# Designing a minibinder for a cyanobacterial CheW-like domain

The target is a CheW-like domain-containing protein from Cyanobacteriota, and the sequence used may be just one domain of it.

Target sequence: MFAPPAAPAERVLLMSSGELHLALPIGLVREVLVSAPVSRQGNSSTIAYQEMGEIKTVPVVLGRRPCPDTFTGTLVLMRAESLVGGLLAIACTGLPRLAGVTEKEWEAGSPLPPPWAGGEKSYRQGDRCYTFCAGIQPRA

Starting binder, a 66-residue minibinder: MKYKFEAEDDDLLKNVTITPYENYDGELRAVVENKDGEIIGILKIILVYEDEDGARFRLVRPKVLQ

Predicted starting complex, target first:
């Protein structure tokens, strides 16, 4: 016997990256990587990511800054259409969590700082508020 | 009803919660959560077999470069 499904919830990945606390719609999430080595050259931080037989160089940020090459931990790989390679890795402080957020649970949010898109709504879990992130702002 | 998920390592599926989803590129994935609700990985979902009686899917760990 199946109970009817609960009201549709928007599935999001909840994560912290430095000072940013983001709720990413799960559809943006390509992968969660553990212990991928971060390379840094100047102001550019990247990882090598193999997908479909190709090796892609993917930029990596911690919060709003290039991720240090000393970072160890979880990276969330997301779709970022406005970037040349179409992908961005976000260094995660701790581990991300999955949440289903119903329309009633979304609260008013605040705009995310550039380059992040979104911010119209937020989700409170415990004492932390996660801002909905729609991805990376387009550049024309 | 014959919807079955297989993993490359059956021990991978123990003590975790598997949540399938489709990403914006149309790819089938599964979120893996530990008992504390933390995401410890994402797996690919590959259709192995399908007929009128059901479907069987394989959960595959994506390859990670060093």
């Amino acid at each position: 016997m199946f109970a009817p499904p609960a009201a549709p919830a928007e599935r999001v990945l909840l994560m912290s990256s430095g000072e940013l606390h983001l709720a990413l719609p799960i559809g943006l999430v390509r992968e969660v990587l553990v212990s991928a080595p971060v390379s840094r050259q100047g102001n550019s931080s990247t990882i090598a990511y193999q997908e479909m037989g190709e090796i892609k160089t993917v930029p990596v940020v911690l919060g709003r800054r290039p991720c240090p090459d000393t970072f160890t931990g979880t990276l969330v790989l997301m779709r970022a259409e406005s970037l040349v390679g179409g992908l961005l890795a976000i260094a995660c402080t701790g581990l991300p969590r999955l949440a289903g957020v119903t329309e009633k649970e979304w609260e008013a949010g605040s705009p995310l700082p550039p380059p992040w898109a979104g911010g119209e709504k937020s989700y409170r879990q415990g004492d932390r508020c996660y801002t909905f992130c729609a991805g990376i702002q387009p550049r024309a | 009803m014959k919807y079955k998920f297989e993993a490359e390592d059956d021990d991978l599926l123990k003590n975790v919660t598997i949540t399938p989803y489709e990403n914006y590129d149309g790819e089938l994935r599964a979120v893996v959560e530990n008992k504390d609700g933390e995401i410890i990985g994402i797996l690919k979902i590959i259709l192995v077999y399908e007929d009128e009686d059901g479907a069987r899917f394989r959960l595959v760990r994506p390859k990670v470069l060093q």

The site runs from a short target helix (Ile26 to Leu28) into the strand beginning at Arg30. It also takes in the strand bearing Gln50, the charged Arg79 and the stretch from Leu95 to Leu98.

All structures and binding outcomes here are computed, not measured. Each candidate makes one edit to the binder and is compared with the baseline, the best design so far.

## Candidate 1

Q: Does binding survive Tyr24Gly intact?

A: No, it is predicted to weaken greatly. Binder Tyr24 sits in a loop, lying against target Pro25, Gly27, Leu28 and Arg79 and making a backbone hydrogen bond with Gly27. With glycine, the binder cannot be placed reliably on the target. Losing the ring probably removes an anchor and loosens the loop. The starting design remains the baseline.

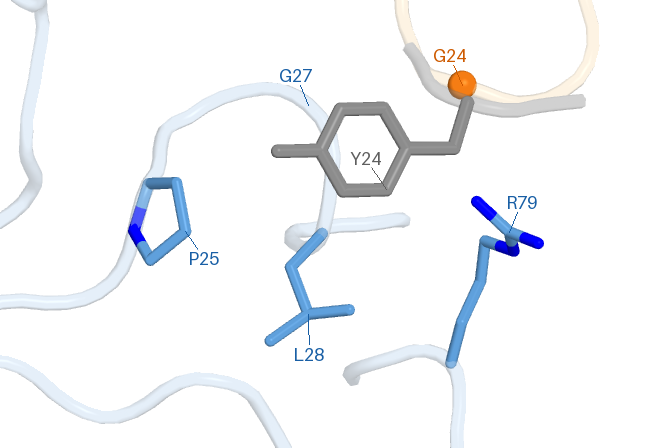
Tyr24Gly near target Pro25, Gly27, Leu28 and Arg79; close-ups show the old side chain in gray, the new in orange and target residues in blue. Throughout, dashed lines are the polar contacts of just the one model drawn; the description keeps to bonds found in a majority of the models.

## Candidate 2

Q: Is binding better after Leu43Arg, or not?

A: Better, by prediction. Leu43, on the binder's fourth strand, has no consistent target contact, and arginine only grazes target Glu31. Elsewhere, binder Pro62 and Val64 settle against target Leu33 and binder Lys63 gains a backbone hydrogen bond with target Gln50, though Val31 and Leu65 of the binder lose some packing. A positive charge near Glu31 may help seat the binder. This becomes the baseline.

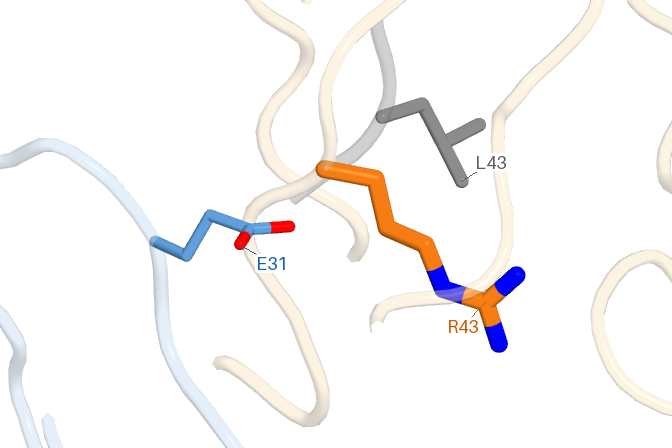
Leu43Arg beside target Glu31.

## Candidate 3

Q: Should Pro62Arg go into the affinity-maturation round?

A: Optional; predicted binding seems unaffected. Binder Pro62, in a loop, rests on target Leu33. Arginine keeps that contact, forms a salt bridge with Glu31, touches Tyr49 and hydrogen-bonds to the Gln50 backbone. However, binder residues 63 and 65 lose their backbone bonds to the target, so gains and losses may cancel. The baseline keeps Pro62.

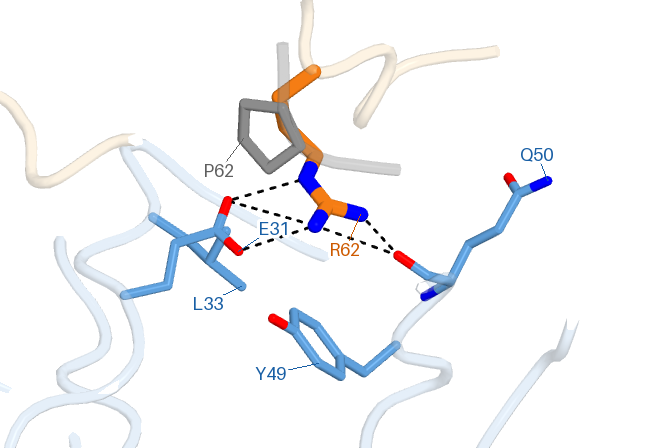
Pro62Arg with target Glu31, Leu33, Tyr49 and Gln50.

## Candidate 4

Q: Rate Lys63Pro as positive, negative, or null for affinity.

A: Null, the prediction suggests. Lys63, on the binder's sixth strand, shares a backbone hydrogen bond with target Gln50. Proline, which has no amide hydrogen, simply rests against Gln50. Binder Leu65 gains packing on target Ala48 and Tyr49, perhaps offsetting what binder Pro62 and Val64 lose at Leu33. The edit is not kept.

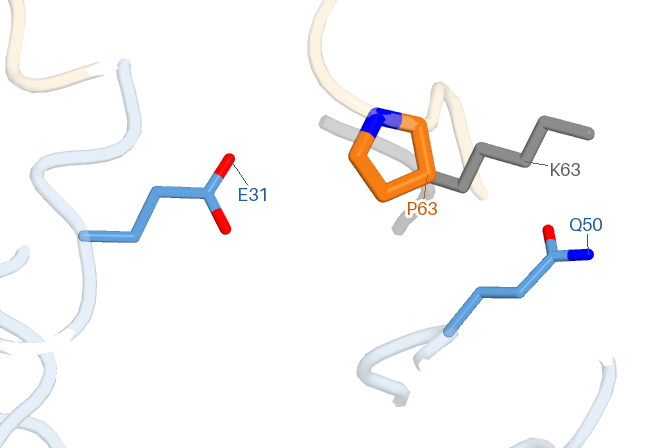
Lys63Pro near target Glu31 and Gln50.

## Candidate 5

Q: Relative to the baseline, would Lys63Arg be expected to raise or lower binding?

A: Raise it, most likely. Arginine retains lysine's charge and backbone bond with target Gln50, and also packs against that residue, plausibly helped by its broad, flat tip. Binder Tyr3, Pro20 and Leu28 also gain contact with target Phe2, so the benefit may not be purely local. The baseline now carries Leu43Arg and Lys63Arg.

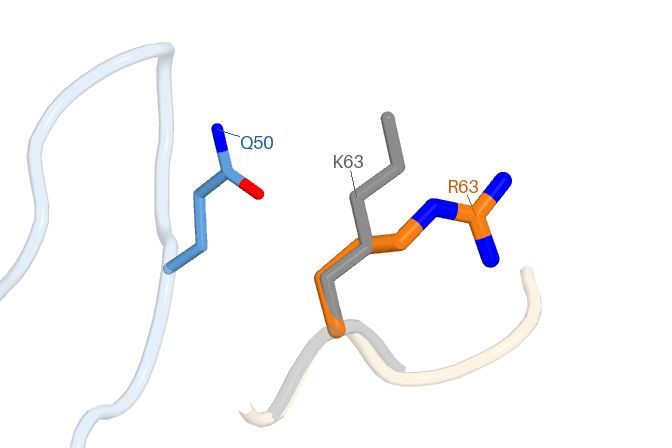
Lys63Arg beside target Gln50.

## Candidate 6

Q: Does binding survive Leu28Pro intact?

A: Yes, it is modelled as about the same. Leu28, on the binder's third strand, lies against target Met1 and Phe2. Proline loses these contacts, and binder Tyr3, Pro20 and Phe57 also leave Phe2. Meanwhile, binder Lys44 gains a salt bridge with target Glu51. The Phe2 cluster appears dispensable, at least when other contacts form. The baseline stands.

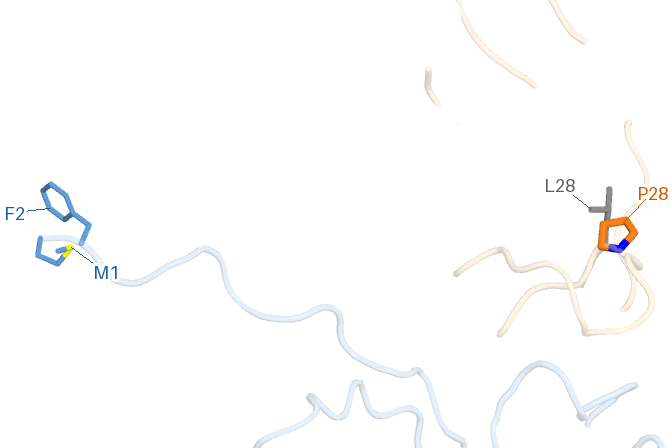
Leu28Pro with target Met1 and Phe2.

## Candidate 7

Q: Is binding better after Arg43Ala, or not?

A: Not better; it is predicted to be far worse. Binder Arg43 only brushes target Glu31, and alanine makes no lasting contact. Packing on target Phe2 is lost, while contacts appear at Arg11, Arg79 and Leu98. So light a touch cannot explain the size of the drop, but arginine outperforms both leucine and alanine, which suggests that its charge matters. Arg43 stays.

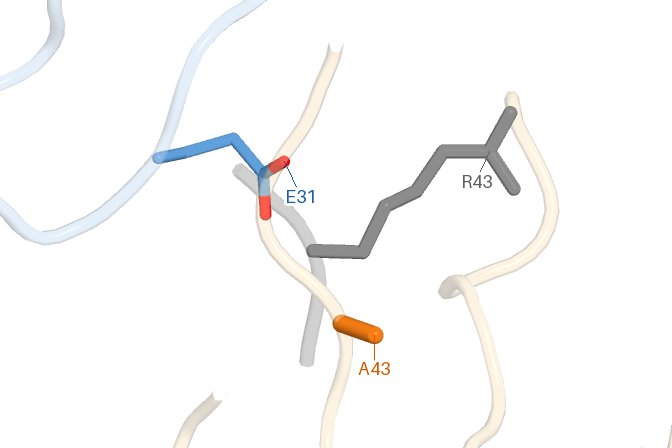
Arg43Ala beside target Glu31.

## Candidate 8

Q: Should Glu27Val go into the affinity-maturation round?

A: No; it is predicted to undermine binding. Glu27, on the binder's third strand, forms a salt bridge with target Arg30 but also lies near the like-charged Glu51. Valine engages neither, and binder Tyr21 and Tyr24 lose their hydrogen bonds to the target backbone. The salt bridge seems worth more than any relief from repulsion, so Glu27 remains.

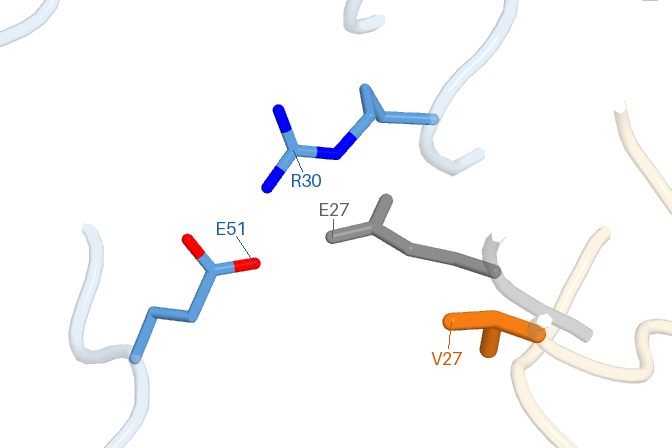
Glu27Val with target Arg30 and Glu51.

## Candidate 9

Q: Rate Tyr3Glu as positive, negative, or null for affinity.

A: Negative, by prediction. Tyr3, on the binder's first strand, packs against target Phe2. Glutamate holds no contact, and binder Leu28 and Phe57 leave Phe2 too. A charged group is a poor partner for that nonpolar ring, and unlike with Leu28Pro, no new contacts appear that might compensate. The baseline keeps Tyr3.

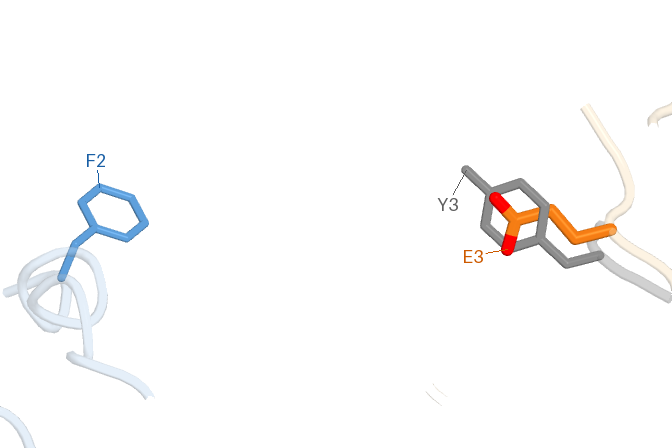
Tyr3Glu beside target Phe2.

## Candidate 10

Q: Relative to the baseline, would Pro20Met be expected to raise or lower binding?

A: Neither; it would likely leave binding about level. Pro20, on the binder's second strand, touches target Phe2, whereas methionine only skims Arg11. Other packing on Phe2 and Leu98 is lost, but binder Lys44 engages target Glu31, Tyr49 and Glu51, which may restore the balance. The edit is not carried forward.

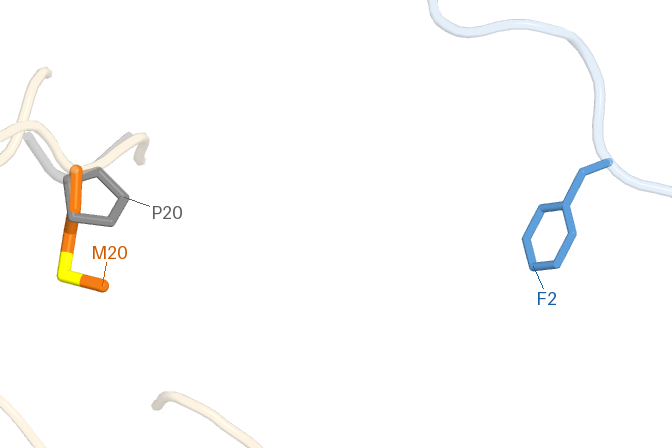
Pro20Met beside target Phe2.

## Candidate 11

Q: Does binding survive Gln66Ala intact?

A: Yes, essentially intact in the prediction. Gln66, the binder's last residue, leans on target Pro37, which the shorter alanine scarcely reaches. Nothing else shifts, so this terminal side chain probably contributes little. The baseline is unchanged.

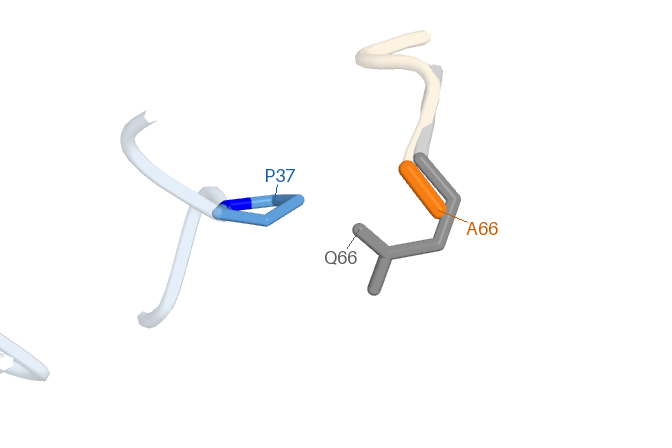
Gln66Ala beside target Pro37.

## Candidate 12

Q: Is binding better after Arg29Tyr, or not?

A: No, it is computed to be worse. Arg29, on the binder's third strand, hydrogen-bonds to the backbone of target Arg30 despite their like charges. Tyrosine packs on Arg30 and Glu31 and bonds to Glu51, but gives up the bond to the backbone. That bond, or a positive charge near the target's glutamates, may matter more. Arg29 is retained.

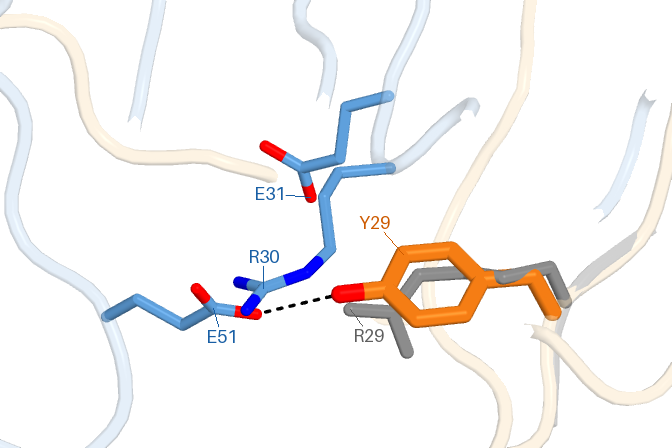
Arg29Tyr with target Arg30, Glu31 and Glu51.

## Candidate 13

Q: Should Leu65Thr go into the affinity-maturation round?

A: No; it is predicted to undermine binding severely. Leu65, on the binder's sixth strand, makes a backbone hydrogen bond with target Ala48 and packs against Ile55. Threonine loses the bond and only grazes Pro37, Ala48, Gln50 and Ile55. It is probably too short and polar to hold this end of the strand down. Leu65 stays.

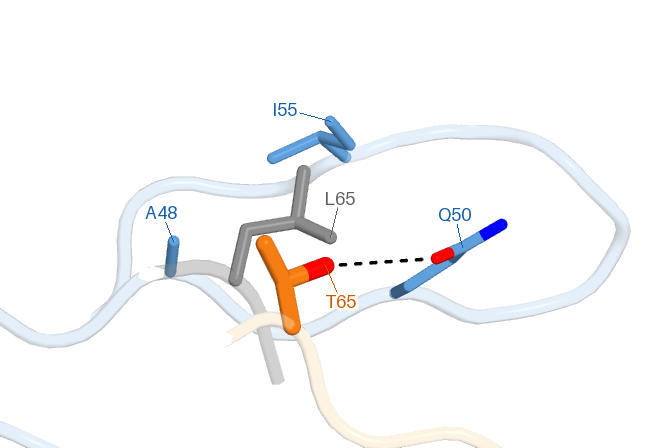
Leu65Thr with target Ala48, Gln50 and Ile55.

## Candidate 14

Q: Rate Asp36Gln as positive, negative, or null for affinity.

A: Null, as modelled. Binder Asp36, in a loop, hydrogen-bonds to target Arg97 through its own backbone, and glutamine does the same. Because the bond does not use the side chain, the lost charge seems to matter little. The baseline stands.

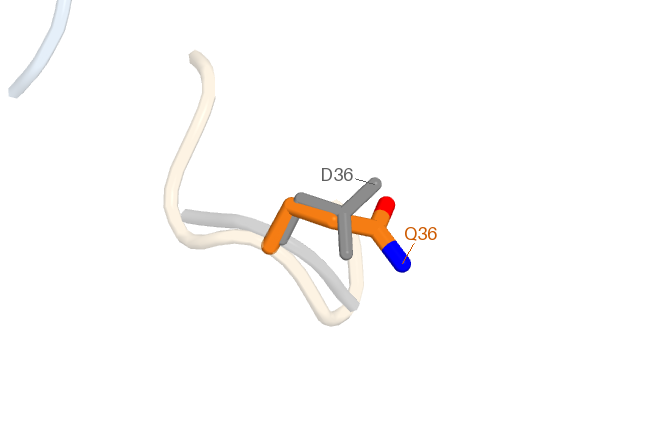
Asp36Gln, with no target residue close enough to be drawn.

## Candidate 15

Q: Relative to the baseline, would Asn23Gln be expected to raise or lower binding?

A: Lower it, and by a lot. Asn23, on the binder's second strand, sits against target Gly27. Glutamine keeps that contact and reaches the backbone of target Val29, while binder Tyr21 loses its own hydrogen bond there and some Phe2 packing disappears. The longer amide may displace a better-placed partner. Asn23 remains.

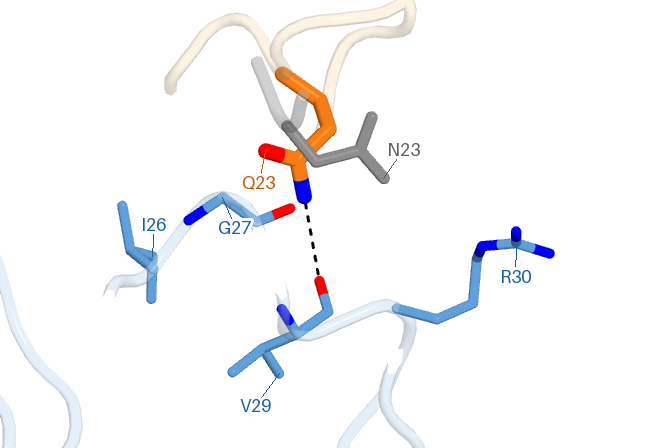
Asn23Gln with target Ile26, Gly27, Val29 and Arg30.

## Candidate 16

Q: Does binding survive Ile42Phe intact?

A: No, predicted binding falls sharply. Ile42, on the binder's fourth strand, nestles against target Val29, Glu31 and Val32 and shares a backbone hydrogen bond with Val32. Phenylalanine still touches Glu31 and Val32 but loses both that bond and the Val29 contact. The ring probably pushes the two backbones apart. The edit is dropped.

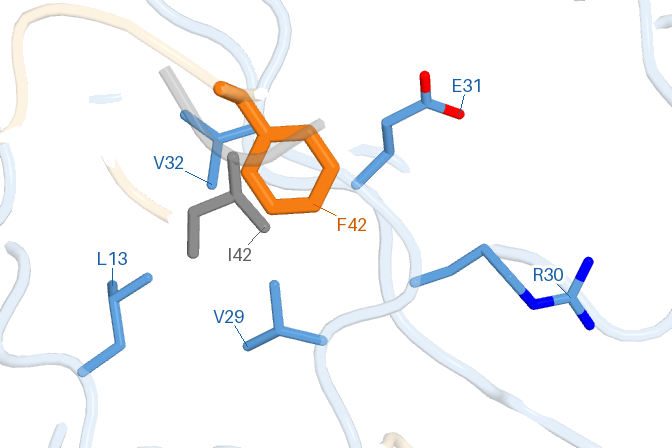
Ile42Phe among target Leu13, Val29, Arg30, Glu31 and Val32.

## Candidate 17

Q: Is binding better after Ile42Trp, or not?

A: No, it is predicted to be much worse. Like phenylalanine, tryptophan forfeits isoleucine's packing on target Val29 and backbone bond with Val32. Binder Arg29 also loses its bond to the target Arg30 backbone. Both aromatic results suggest a space suited to a compact, branched side chain. Ile42 stays.

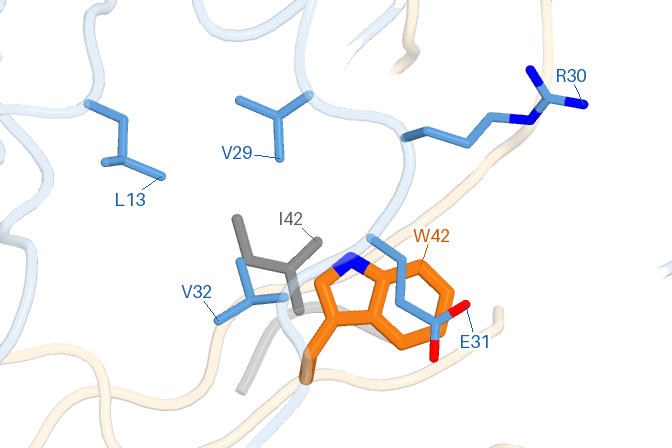
Ile42Trp among target Leu13, Val29, Arg30, Glu31 and Val32.

## Candidate 18

Q: Should Lys44Tyr go into the affinity-maturation round?

A: No; the modelled loss of binding is large. Lys44, on the binder's fourth strand, lightly touches target Glu31, and tyrosine just reaches Tyr49 and Glu51. Binder Arg29 loses its bond to the Arg30 backbone, and some Phe2 packing goes. The faint direct contacts explain little, but lysine pairs with Glu51 in several other candidates, so its charge may suit this acidic patch. Lys44 is kept.

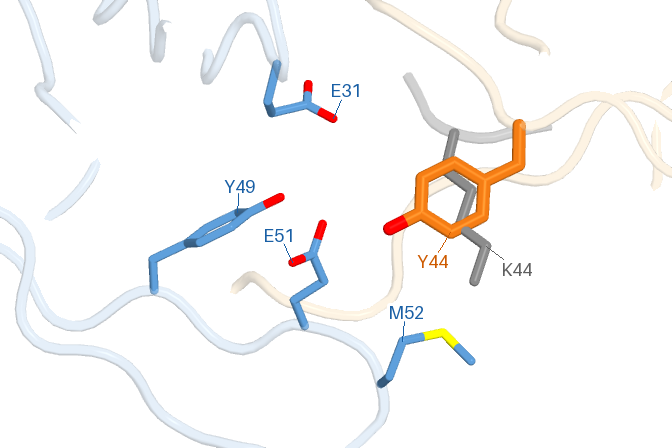
Lys44Tyr with target Glu31, Tyr49, Glu51 and Met52.

## Candidate 19

Q: Rate Tyr21Trp as positive, negative, or null for affinity.

A: Strongly negative, by prediction. Tyr21, on the binder's second strand, packs on target Ile26 and hydrogen-bonds to the Val29 backbone. Tryptophan keeps the packing but has no hydroxyl and loses the bond. As with Asn23Gln, the loss of this link accompanies a steep decline, which suggests that it helps position the binder. Tyr21 remains.

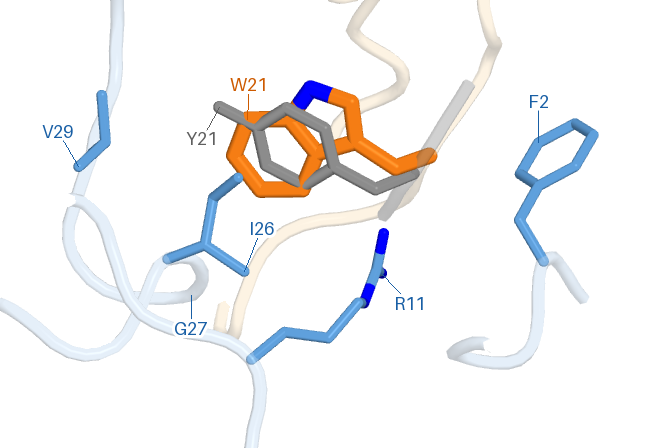
Tyr21Trp with target Phe2, Arg11, Ile26, Gly27 and Val29.

## The final design and what this target wants

The best design carries Leu43Arg and Lys63Arg. It is predicted to bind far better than the start, and its interface is modelled with confidence.

Final sequence: MKYKFEAEDDDLLKNVTITPYENYDGELRAVVENKDGEIIGIRKIILVYEDEDGARFRLVRPRVLQ

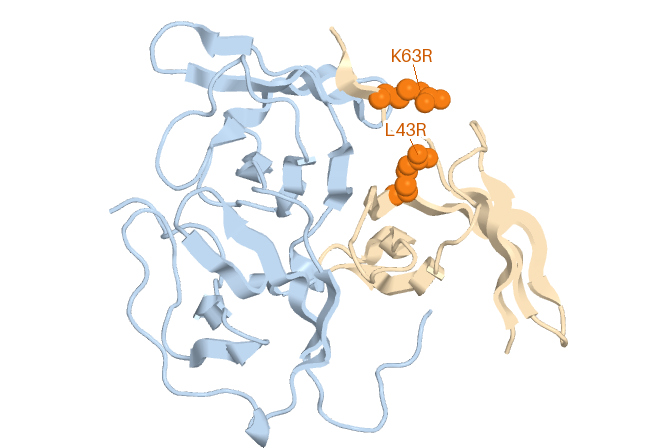
The final complex, with the target in pale blue, the binder in pale orange and the side chains that differ from the start as orange spheres.

Around the target's short helix, the predictions favor binder Tyr21 for its hydrogen bond to Val29, the short Asn23, and Tyr24 in the loop. Along the target's strands, they favor a compact Ile42 against Val32, arginine at 63 against Gln50, and a nonpolar Leu65 against Ile55, each with a backbone hydrogen bond to the target.

They also favor matched charges: binder Glu27 facing target Arg30, and binder Arg29, Arg43 and Lys44 near the acidic side of the site. At binder position 3, tyrosine suits target Phe2 better than glutamate does. Binder Asp25, paired with target Arg30 and Arg79, and Ile39, packed among target Leu13, Val32 and Pro96 to Leu98, also appear to carry the interface, but neither is edited here.

Binder positions 20, 28, 36, 62 and 66 tolerate the edits tried. The predictions argue against aromatic bulk at 42, a longer amide at 23, tryptophan at 21, shrinking 24 or 65, and removing the charges at 27, 29, 43 or 44. New side-chain contacts are not enough in themselves, particularly when they cost a hydrogen bond to the target's backbone.